Engineer: The target is a YigZ family protein from Bacteroidota: MDHKDFFYTVGSLSKGLYKEKGSRFISFAMPVRDSDEAKSQIDKYRKIYHDARHHCYAYITGPEGEHSRSNDDGEPSGTAGGPIMSQIKLRDLTNTLVIVVRYFGGKLLGTAGLVNAYRSAAADALDKATVIKCILYNYYSISYPYNKTGQVMKILNEAHAKIVEQNFAGDCSLIAGIRQSLEVQTVNRLAEFPEIRVKSLENHEPKSFK

The starting binder is a 68-residue minibinder: MKKTFTISPSKVNGRTIINIEWEDGTKDQYPLGGPGKEFTEEDLEKARKLLEEDYEAFKKYLAKLLEE

Backbone model:
């Protein structure tokens, strides 16, 4: 089964700003590993910006975007969380939280103005962010005699495997990350050689699709 | 006091999405597994009951459905 074995996320915290009619919309885009971290960051920003009336947010988590949440935090329904979420989705991002805090400027913006402001503030933070590509690997311990080094490395290189660790004292061994989409094929090629031992490591990142 | 919510399925390209809208306007989405996996009314009722009683059990249930 060919499922996508990568996702995009933001690399670090970035800040954006949108101003209209004296109101300020200060935005923050940041990486989060899961919903618990997102909640922790949201609570943190509520404390830092305690004098702002609205702390609106949206986030998507999981390699396939398995969970998303948005919140208007007292703004009219659909005017903040959804517009913020749309900007995360537009950029095909996951493991990403965007918070937008609003300071009221004395003039009402109306529903369309709020939608535009939250969308624009989120976009500004996300446009300034570094985007990184995360490849989903399953990790394997591979043991082999020294005279099989060429064959092992050829198979791993053709699969673009990530070599995490190597040991050449005595019998050769290494730990390799194999992309989930190439996992079965690569393991089978290694197994064609009886001298090569391949063992799945249970402490790997998100599992292959099922 | 228990939070009030609505829970509903939707479908995009054969993939079921579980949508939750909370009383305070918070919205959650959980895309589930791919084609060939049918999400029945019984599955929805189980998800609803778990969400009402034990959010961690609810998350585990959805994660299992995603894995197939």
């Amino acid at each position: 089964m060919d499922h996508k074995d990568f996702f995009y996320t933001v690399g670090s915290l970035s800040k954006g700003l949108y101003k209209e009619k004296g109101s300020r919309f200060i935005s923050f885009a940041m990486p989060v590993r899961d919903s618990d971290e997102a909640k922790s960051q949201i609570d943190k920003y509520r404390k830092i910006y305690h004098d702002a009336r609205h702390h609106c947010y949206a986030y998507i988590t999981g390699p396939e975007g398995e969970h998303s949440r948005s919140n208007d935090d007292g703004e009219p329904s659909g005017t903040a969380g959804g517009p913020i979420m749309s900007q995360i989705k537009l950029r095909d991002l996951t493991n990403t939280l965007v918070i937008v805090v609003r300071y009221f400027g004395g003039k009402l913006l109306g529903t369309a103005g709020l939608v535009n402001a939250y969308r624009s503030a989120a976009a500004d933070a996300l446009d300034k962010a570094t985007v990184i590509k995360c490849i989903l690997y399953n990790y394997y311990s591979i043991s082999y005699p020294y005279n099989k080094t060429g064959q092992v490395m050829k198979i791993l290189n053709e699969a673009h495997a990530k070599i995490v660790e190597q040991n050449f004292a005595g019998d050769c061994s290494l730990i390799a990350g194999i992309r989930q989409s190439l996992e079965v094929q690569t393991v089978n090629r290694l197994a064609e050689f009886p001298e090569i031992r391949v063992k799945s490591l249970e402490n790997h990142e998100p599992k292959s699709f099922k | 006091m228990k939070k009030t919510f609505t829970i509903s399925p939707s479908k995009v390209n054969g993939r079921t999405i579980i949508n939750i809208e909370w009383e305070d306007g918070t919205k959650d989405q959980y895309p589930l597994g791919g084609p060939g996996k049918e999400f029945t009314e019984e599955d929805l009722e189980k998800a609803r009951k778990l969400l009402e009683e034990d959010y961690e059990a609810f998350k585990k249930y959805l994660a299992k459905l995603l894995e197939e």

Analyst: Every structure and every effect on binding here is computed, not measured, and reflects how a structure prediction model judges the interface.

Engineer: The first mutant changes the binder's third strand: Lys27→Leu, Asp28→Glu, Gln29→His and Tyr30→Arg. What do the original residues touch?

Analyst: Lys27 and Gln29 pair through their backbones with the target's Ser70 and Ser68, and Gln29 also hydrogen-bonds to target Lys89. Asp28 forms a salt bridge with target Arg69, and both Asp28 and Tyr30 hydrogen-bond to target His67. The mutant comes out behind in the prediction. The model cannot place it reliably, and no single mutation can be blamed.

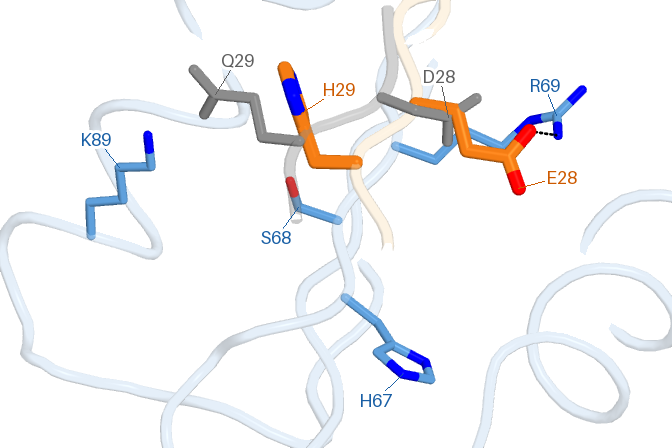
Asp28→Glu and Gln29→His near target His67, Ser68, Arg69 and Lys89, with old side chains gray, new ones orange and target residues blue. Only one of the repeated predictions is pictured each time, with dashes for its possible hydrogen bonds; the description keeps to bonds found in a majority of the models.

Engineer: What about Asp28→Ala alone, at the residue lying against the target's His67 and Arg69?

Analyst: That is predicted to be very damaging, and the binder's position becomes uncertain. Alanine offers neither a charge for the arginine nor a hydrogen-bonding side chain for the histidine, which probably explains it.

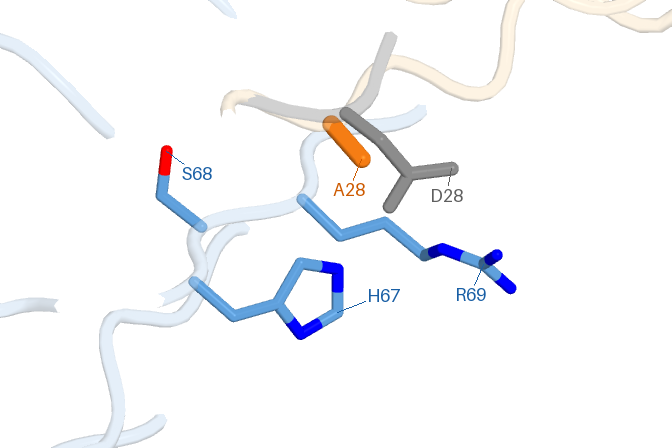
Asp28→Ala, overlaid on the parent's pose, near target His67, Ser68 and Arg69.

Engineer: Next come Gln29→Arg, Tyr30→Asn, Leu66→Ala and Glu68→Asp.

Analyst: Gln29 meets target Ser68 and Lys89, and Tyr30 meets His67. The binder's Leu66, in its second helix, rests against the target's Glu66, while binder Glu68 has no lasting partner. This mutant is much less likely to bind, by the model, and finds no dependable placement. Arginine may be repelled by Lys89, though the other mutations could matter too.

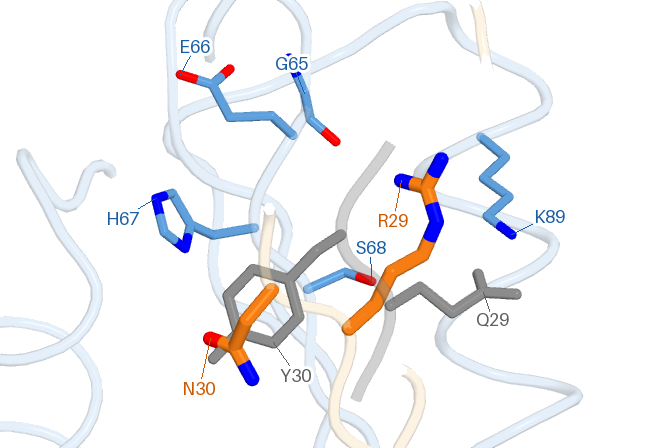
Gln29→Arg and Tyr30→Asn near target Glu66, His67, Ser68 and Lys89.

Engineer: Asp28→Glu on its own keeps the negative charge facing target Arg69. How does it fare?

Analyst: It falls far behind in the prediction, with no trustworthy pose. Charge alone is evidently not enough. The extra methylene may push the carboxylate beyond the spot where it can engage both His67 and Arg69.

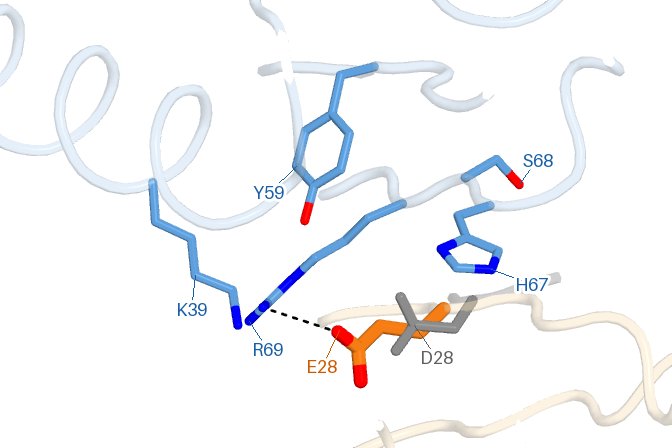
Asp28→Glu near target His67, Ser68 and Arg69.

Engineer: And Lys27→Leu with Gln29→Leu, at the residues paired with target Ser70 and Ser68?

Analyst: The pair is predicted to be severely damaging, and the model no longer settles on a complex. Leucine can still make backbone bonds, so the side chains are the likelier cause, perhaps through losing Gln29's polar link to target Lys89.

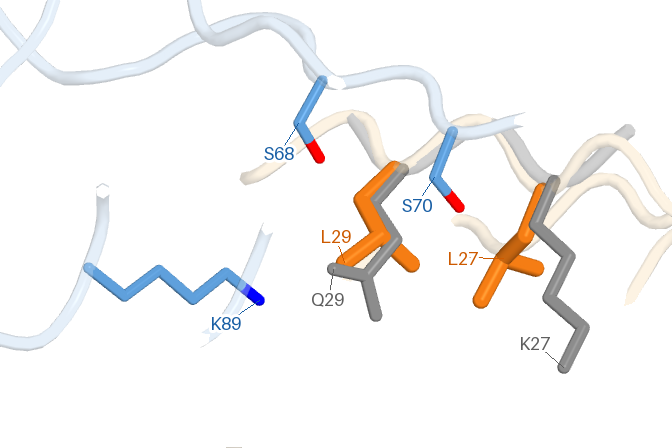
Lys27→Leu and Gln29→Leu, overlaid on the parent's pose, near target Ser68, Ser70 and Lys89.

Engineer: What happens with Thr26→Tyr and Gln29→Tyr?

Analyst: Thr26, in the same strand, sits against target Arg69 and hydrogen-bonds to Asn71, while Gln29 engages Ser68 and Lys89. The mutant comes out well behind in the prediction. Its pose is unresolved, so crowding by either large ring is only a guess.

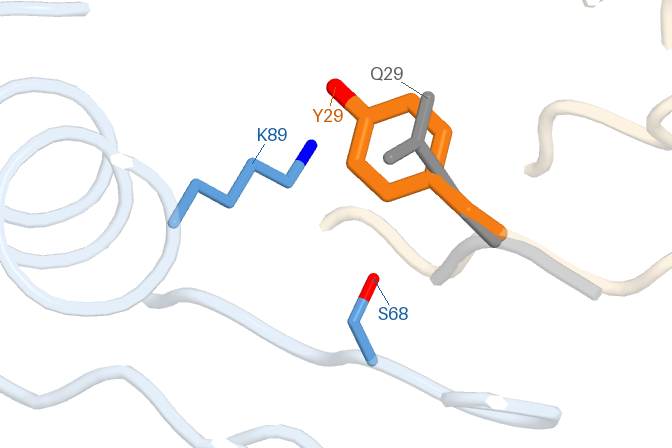
Gln29→Tyr, overlaid on the parent's pose, near target Ser68 and Lys89.

Engineer: Now Thr26→Ala with Pro31→Ile. Thr26 touches target Arg69 and Asn71, but what about the proline?

Analyst: Pro31 leans on the target's Gly65 and Glu66. This mutant is more likely to bind, by the model, and becomes the parent sequence. Ala26 rests against Asn71, and Ile31 makes a backbone hydrogen bond with Glu66. Proline lacks an amide hydrogen, so replacing it plausibly extends the strand pairing, although neither mutation is tested alone. The gain comes despite Gln29 losing its bond to Lys89 and Asp28 fitting less closely against His67.

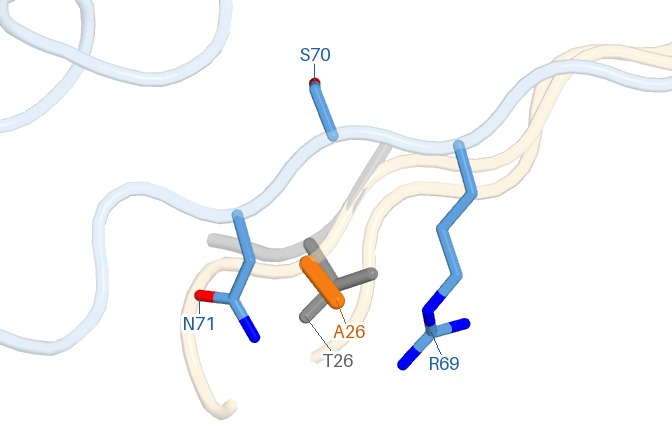
Thr26→Ala near target Arg69, Ser70 and Asn71.

Engineer: On that parent, consider Lys27→Ser, Glu56→Asp, Lys60→Glu and Leu66→Glu.

Analyst: Lys27 pairs with target Ser70. In the binder's second helix, Leu66 touches target Glu66, while Glu56 and Lys60 have no persistent contacts. The set is predicted to be tolerated, without an advantage, so the parent stays. Ser27 keeps the pairing, binder Gly25 gains a backbone bond to target Asp72, and position 66 loses its contact. These shifts may be minor or may cancel.

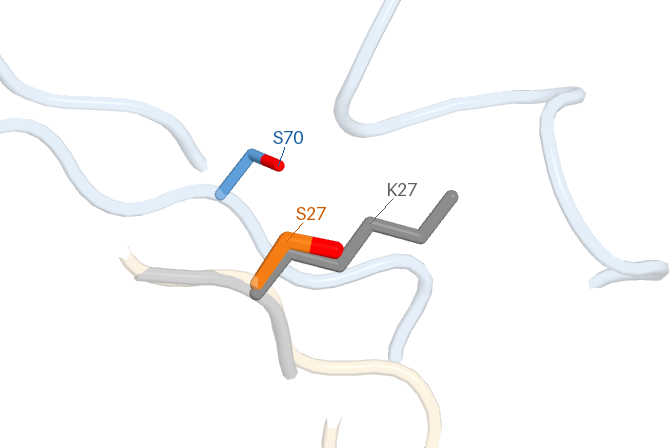
Lys27→Ser beside target Ser70.

Engineer: How about Asp28→Gly and Leu66→Ile, where the old residues meet target His67 and Arg69, and target Glu66, respectively?

Analyst: The prediction puts this mutant far behind. Ile66 keeps its contact and binder Trp22 now lies against Arg69, but Gly28 only grazes Ser68 and Arg69. Losing the aspartate's salt bridge and hydrogen bond is the likely cause, and glycine may also loosen the strand.

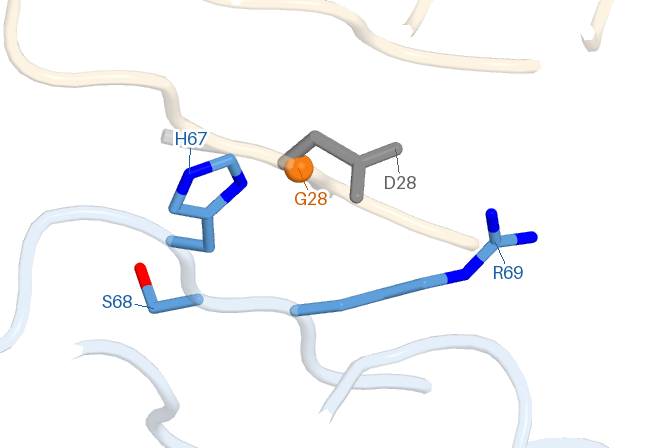
Asp28→Gly near target His67, Ser68 and Arg69.

Engineer: Next are Gln29→Ser and Leu66→Ala, replacing the partners of the target's Ser68 and Glu66.

Analyst: The mutant is about as likely to bind as the parent, by the model, and is not kept. Ser29 preserves the backbone bond, while Ala66 has no steady partner. Neither original side chain seems essential in this parent, where Gln29 already lacks its Lys89 bond.

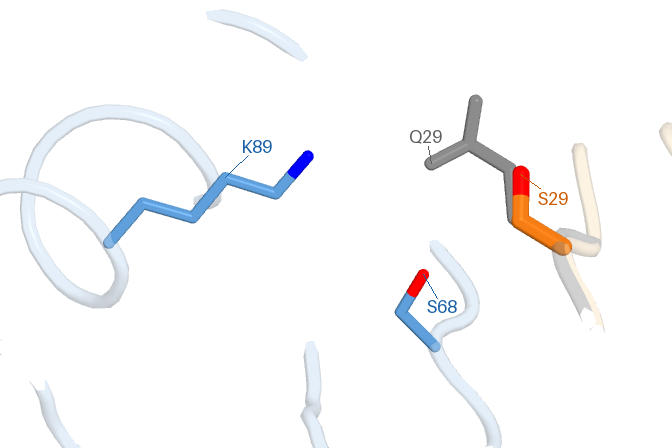
Gln29→Ser near target Ser68 and Lys89.

Engineer: What of Asp28→Ser with Ile31→Gln? Asp28 holds target His67 and Arg69, and Ile31 pairs with target Glu66.

Analyst: Together they are predicted to be damaging. Gln31 keeps the backbone bond and also nestles against Glu66. Ser28 hydrogen-bonds to Arg69, but the salt bridge and the His67 bond are gone. A neutral hydroxyl probably replaces the carboxylate only in part.

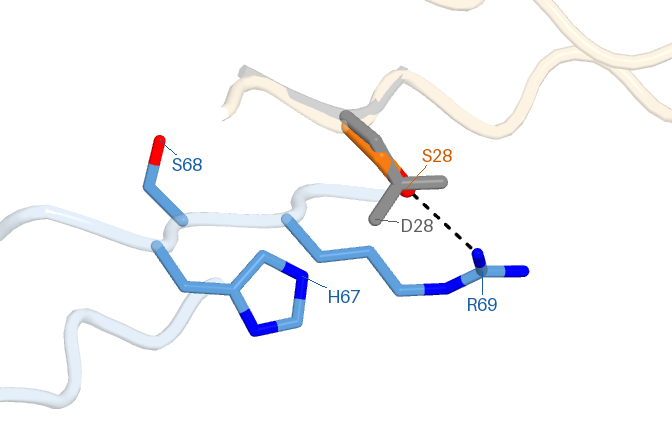
Asp28→Ser near target His67, Ser68 and Arg69.

Engineer: Suppose we take Gln29→His and Tyr30→His, at the residues bonded to target Ser68 and His67.

Analyst: They come out level in the prediction, leaving the parent unchanged. His29 maintains the backbone pairing, and His30 lies against His67 without the hydrogen bond. That bond appears dispensable, at least when a ring remains at position 30.

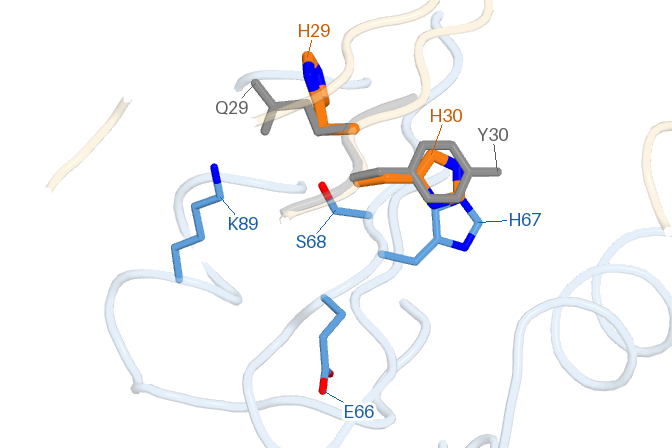
Gln29→His and Tyr30→His near target Glu66, His67, Ser68 and Lys89.

Engineer: And Gln29→Met with Tyr30→Glu, at those same contacts with Ser68 and His67?

Analyst: This mutant is far less likely to bind, by the model. Met29 still pairs with Ser68 and Glu30 touches His67, but the hydrogen bond to His67 disappears, as does binder Leu66's contact with target Glu66. Trading a ring for a negative charge near that target glutamate may be costly, though methionine could share the blame.

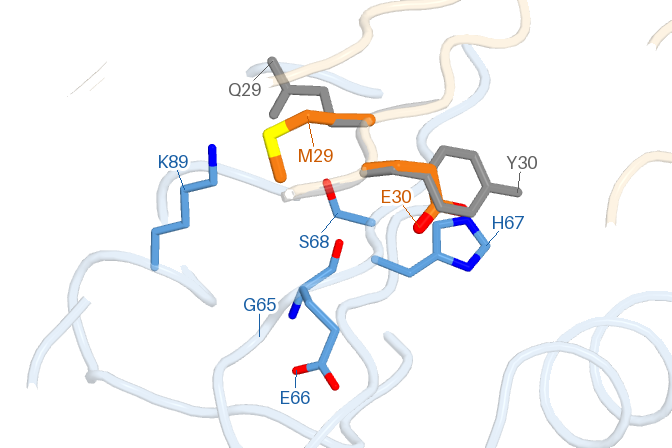
Gln29→Met and Tyr30→Glu near target Glu66, His67, Ser68 and Lys89.

Engineer: What does Lys27→Ser do alone, at the backbone partner of target Ser70?

Analyst: It is predicted to be neutral and is not adopted. The Ser70 pairing holds, and binder Gly25 again bonds to the backbone of target Asp72. Serine is enough to bring in that bond, but an added contact need not improve the prediction.

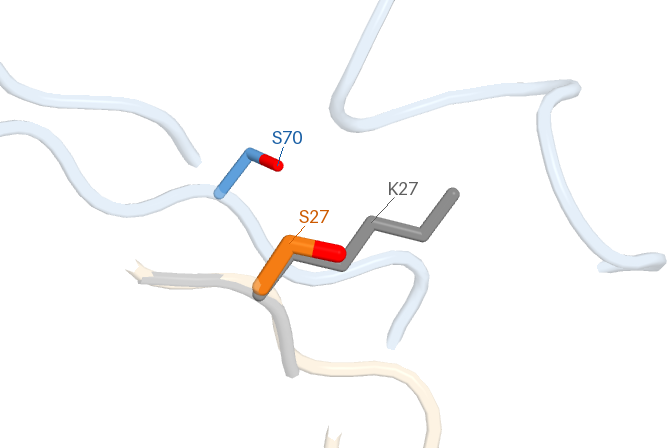
Lys27→Ser next to target Ser70.

Engineer: And Tyr30→Leu alone, replacing the residue that lies against target His67 and hydrogen-bonds to it?

Analyst: It comes out behind in the prediction. Leu30 touches His67 without the hydrogen bond, and binder Leu66 picks up target Phe209. Histidine also lacked that bond yet was tolerated alongside His29, so a flat ring may be what suits this spot.

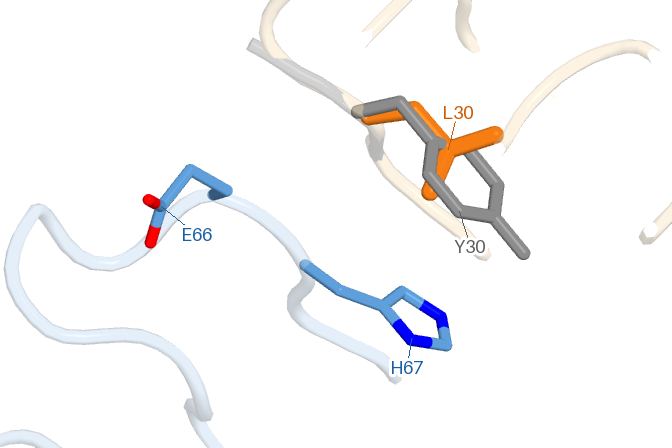
Tyr30→Leu near target Glu66 and His67.

Engineer: Tyr55→Glu is in the binder's second helix. Does the tyrosine touch anything?

Analyst: Nothing on the target consistently. The mutation is predicted to be advantageous and joins the parent sequence. Glu55 only brushes target Lys39, but binder Tyr30, Lys59 and Leu62 now gather against target Phe209, while binder Leu66 leaves target Glu66. Attraction to the lysine, or removal of a bulky ring, may let the helix settle differently.

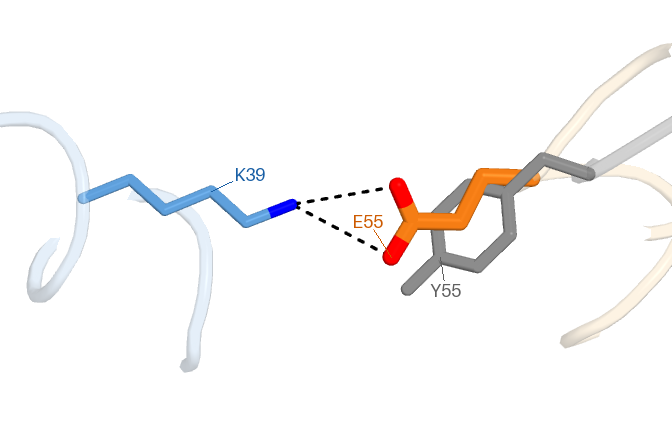
Tyr55→Glu near target Lys39.

Engineer: On this parent, what about Asp28→Tyr, at the residue bonded to target His67 and Arg69?

Analyst: The mutant drops far behind in the prediction, and no credible pose emerges. A large neutral ring cannot make the salt bridge and probably fits poorly where the short aspartate sits.

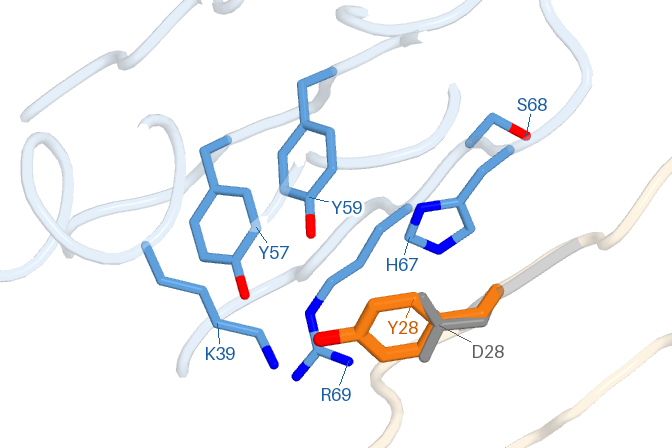
Asp28→Tyr, overlaid on the parent's pose, near target His67, Ser68 and Arg69.

Engineer: Now take Lys27→Ser, Phe39→Ile, Asp43→Glu and Leu50→Ala.

Analyst: Lys27 pairs with target Ser70. The binder's Phe39, in a loop, and Asp43 and Leu50, in its first helix, have no regular target contacts. This mutant is more likely to bind, by the model, and all its mutations are kept. Ser27 retains the pairing, Gly25 bonds to target Asp72, and Leu66 reaches target Phe209, while binder Ala63 loses touch with target Ser208. The other new side chains still make no steady contact. Since Lys27→Ser alone was neutral on an earlier parent, the contacts do not clearly explain the gain.

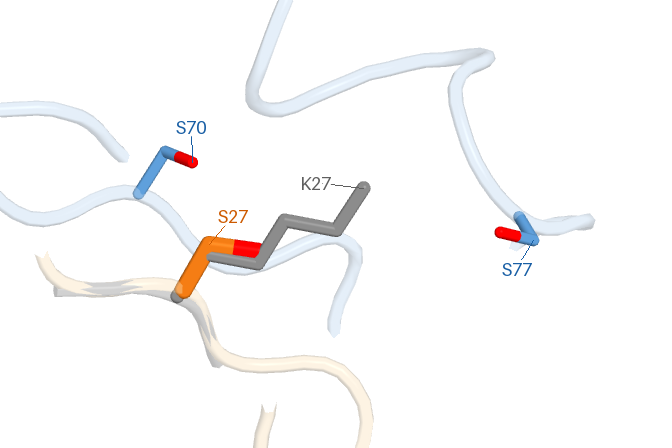
Lys27→Ser with target Ser70 and Ser77.

Engineer: Which design is best overall?

Analyst: That last mutant, which comes out far ahead of the start in the prediction and has a confidently modelled interface. It carries Thr26→Ala, Lys27→Ser, Pro31→Ile, Phe39→Ile, Asp43→Glu, Leu50→Ala and Tyr55→Glu.

Its sequence is: MKKTFTISPSKVNGRTIINIEWEDGASDQYILGGPGKEITEEELEKARKALEEDEEAFKKYLAKLLEE

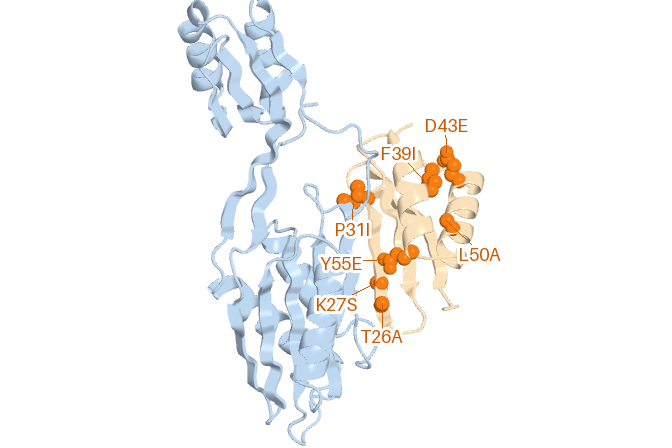
The whole final complex, with the target pale blue, the binder pale orange and side chains that differ from the start as orange spheres.

Engineer: So what does this target want from a binder?

Analyst: The predictions favor a strand whose backbone at positions 25, 27, 29 and 31 pairs with the target's Asp72, Ser70, Ser68 and Glu66. That suggests avoiding proline at 31. Position 28 wants aspartate for target His67 and Arg69, and every mutant replacing it falls behind, even with glutamate. Position 30 appears to prefer a ring, tyrosine or histidine, against His67. Alanine suits 26, and serine or lysine suits 27. Position 29 accepts polar glutamine, serine or histidine, with glutamine bonding to target Lys89 again in the final design. Leucine, methionine, tyrosine and arginine there appear only in losing combinations.

Beyond the strand, binder Arg15 forms a salt bridge with target Glu64. The predictions favor glutamate at 55, which ends up in a salt bridge with target Lys39, and a surface around target Phe209 built from Tyr30, Lys59, Leu62 and Leu66. Above all, they favor keeping the backbone pairing and Asp28 intact.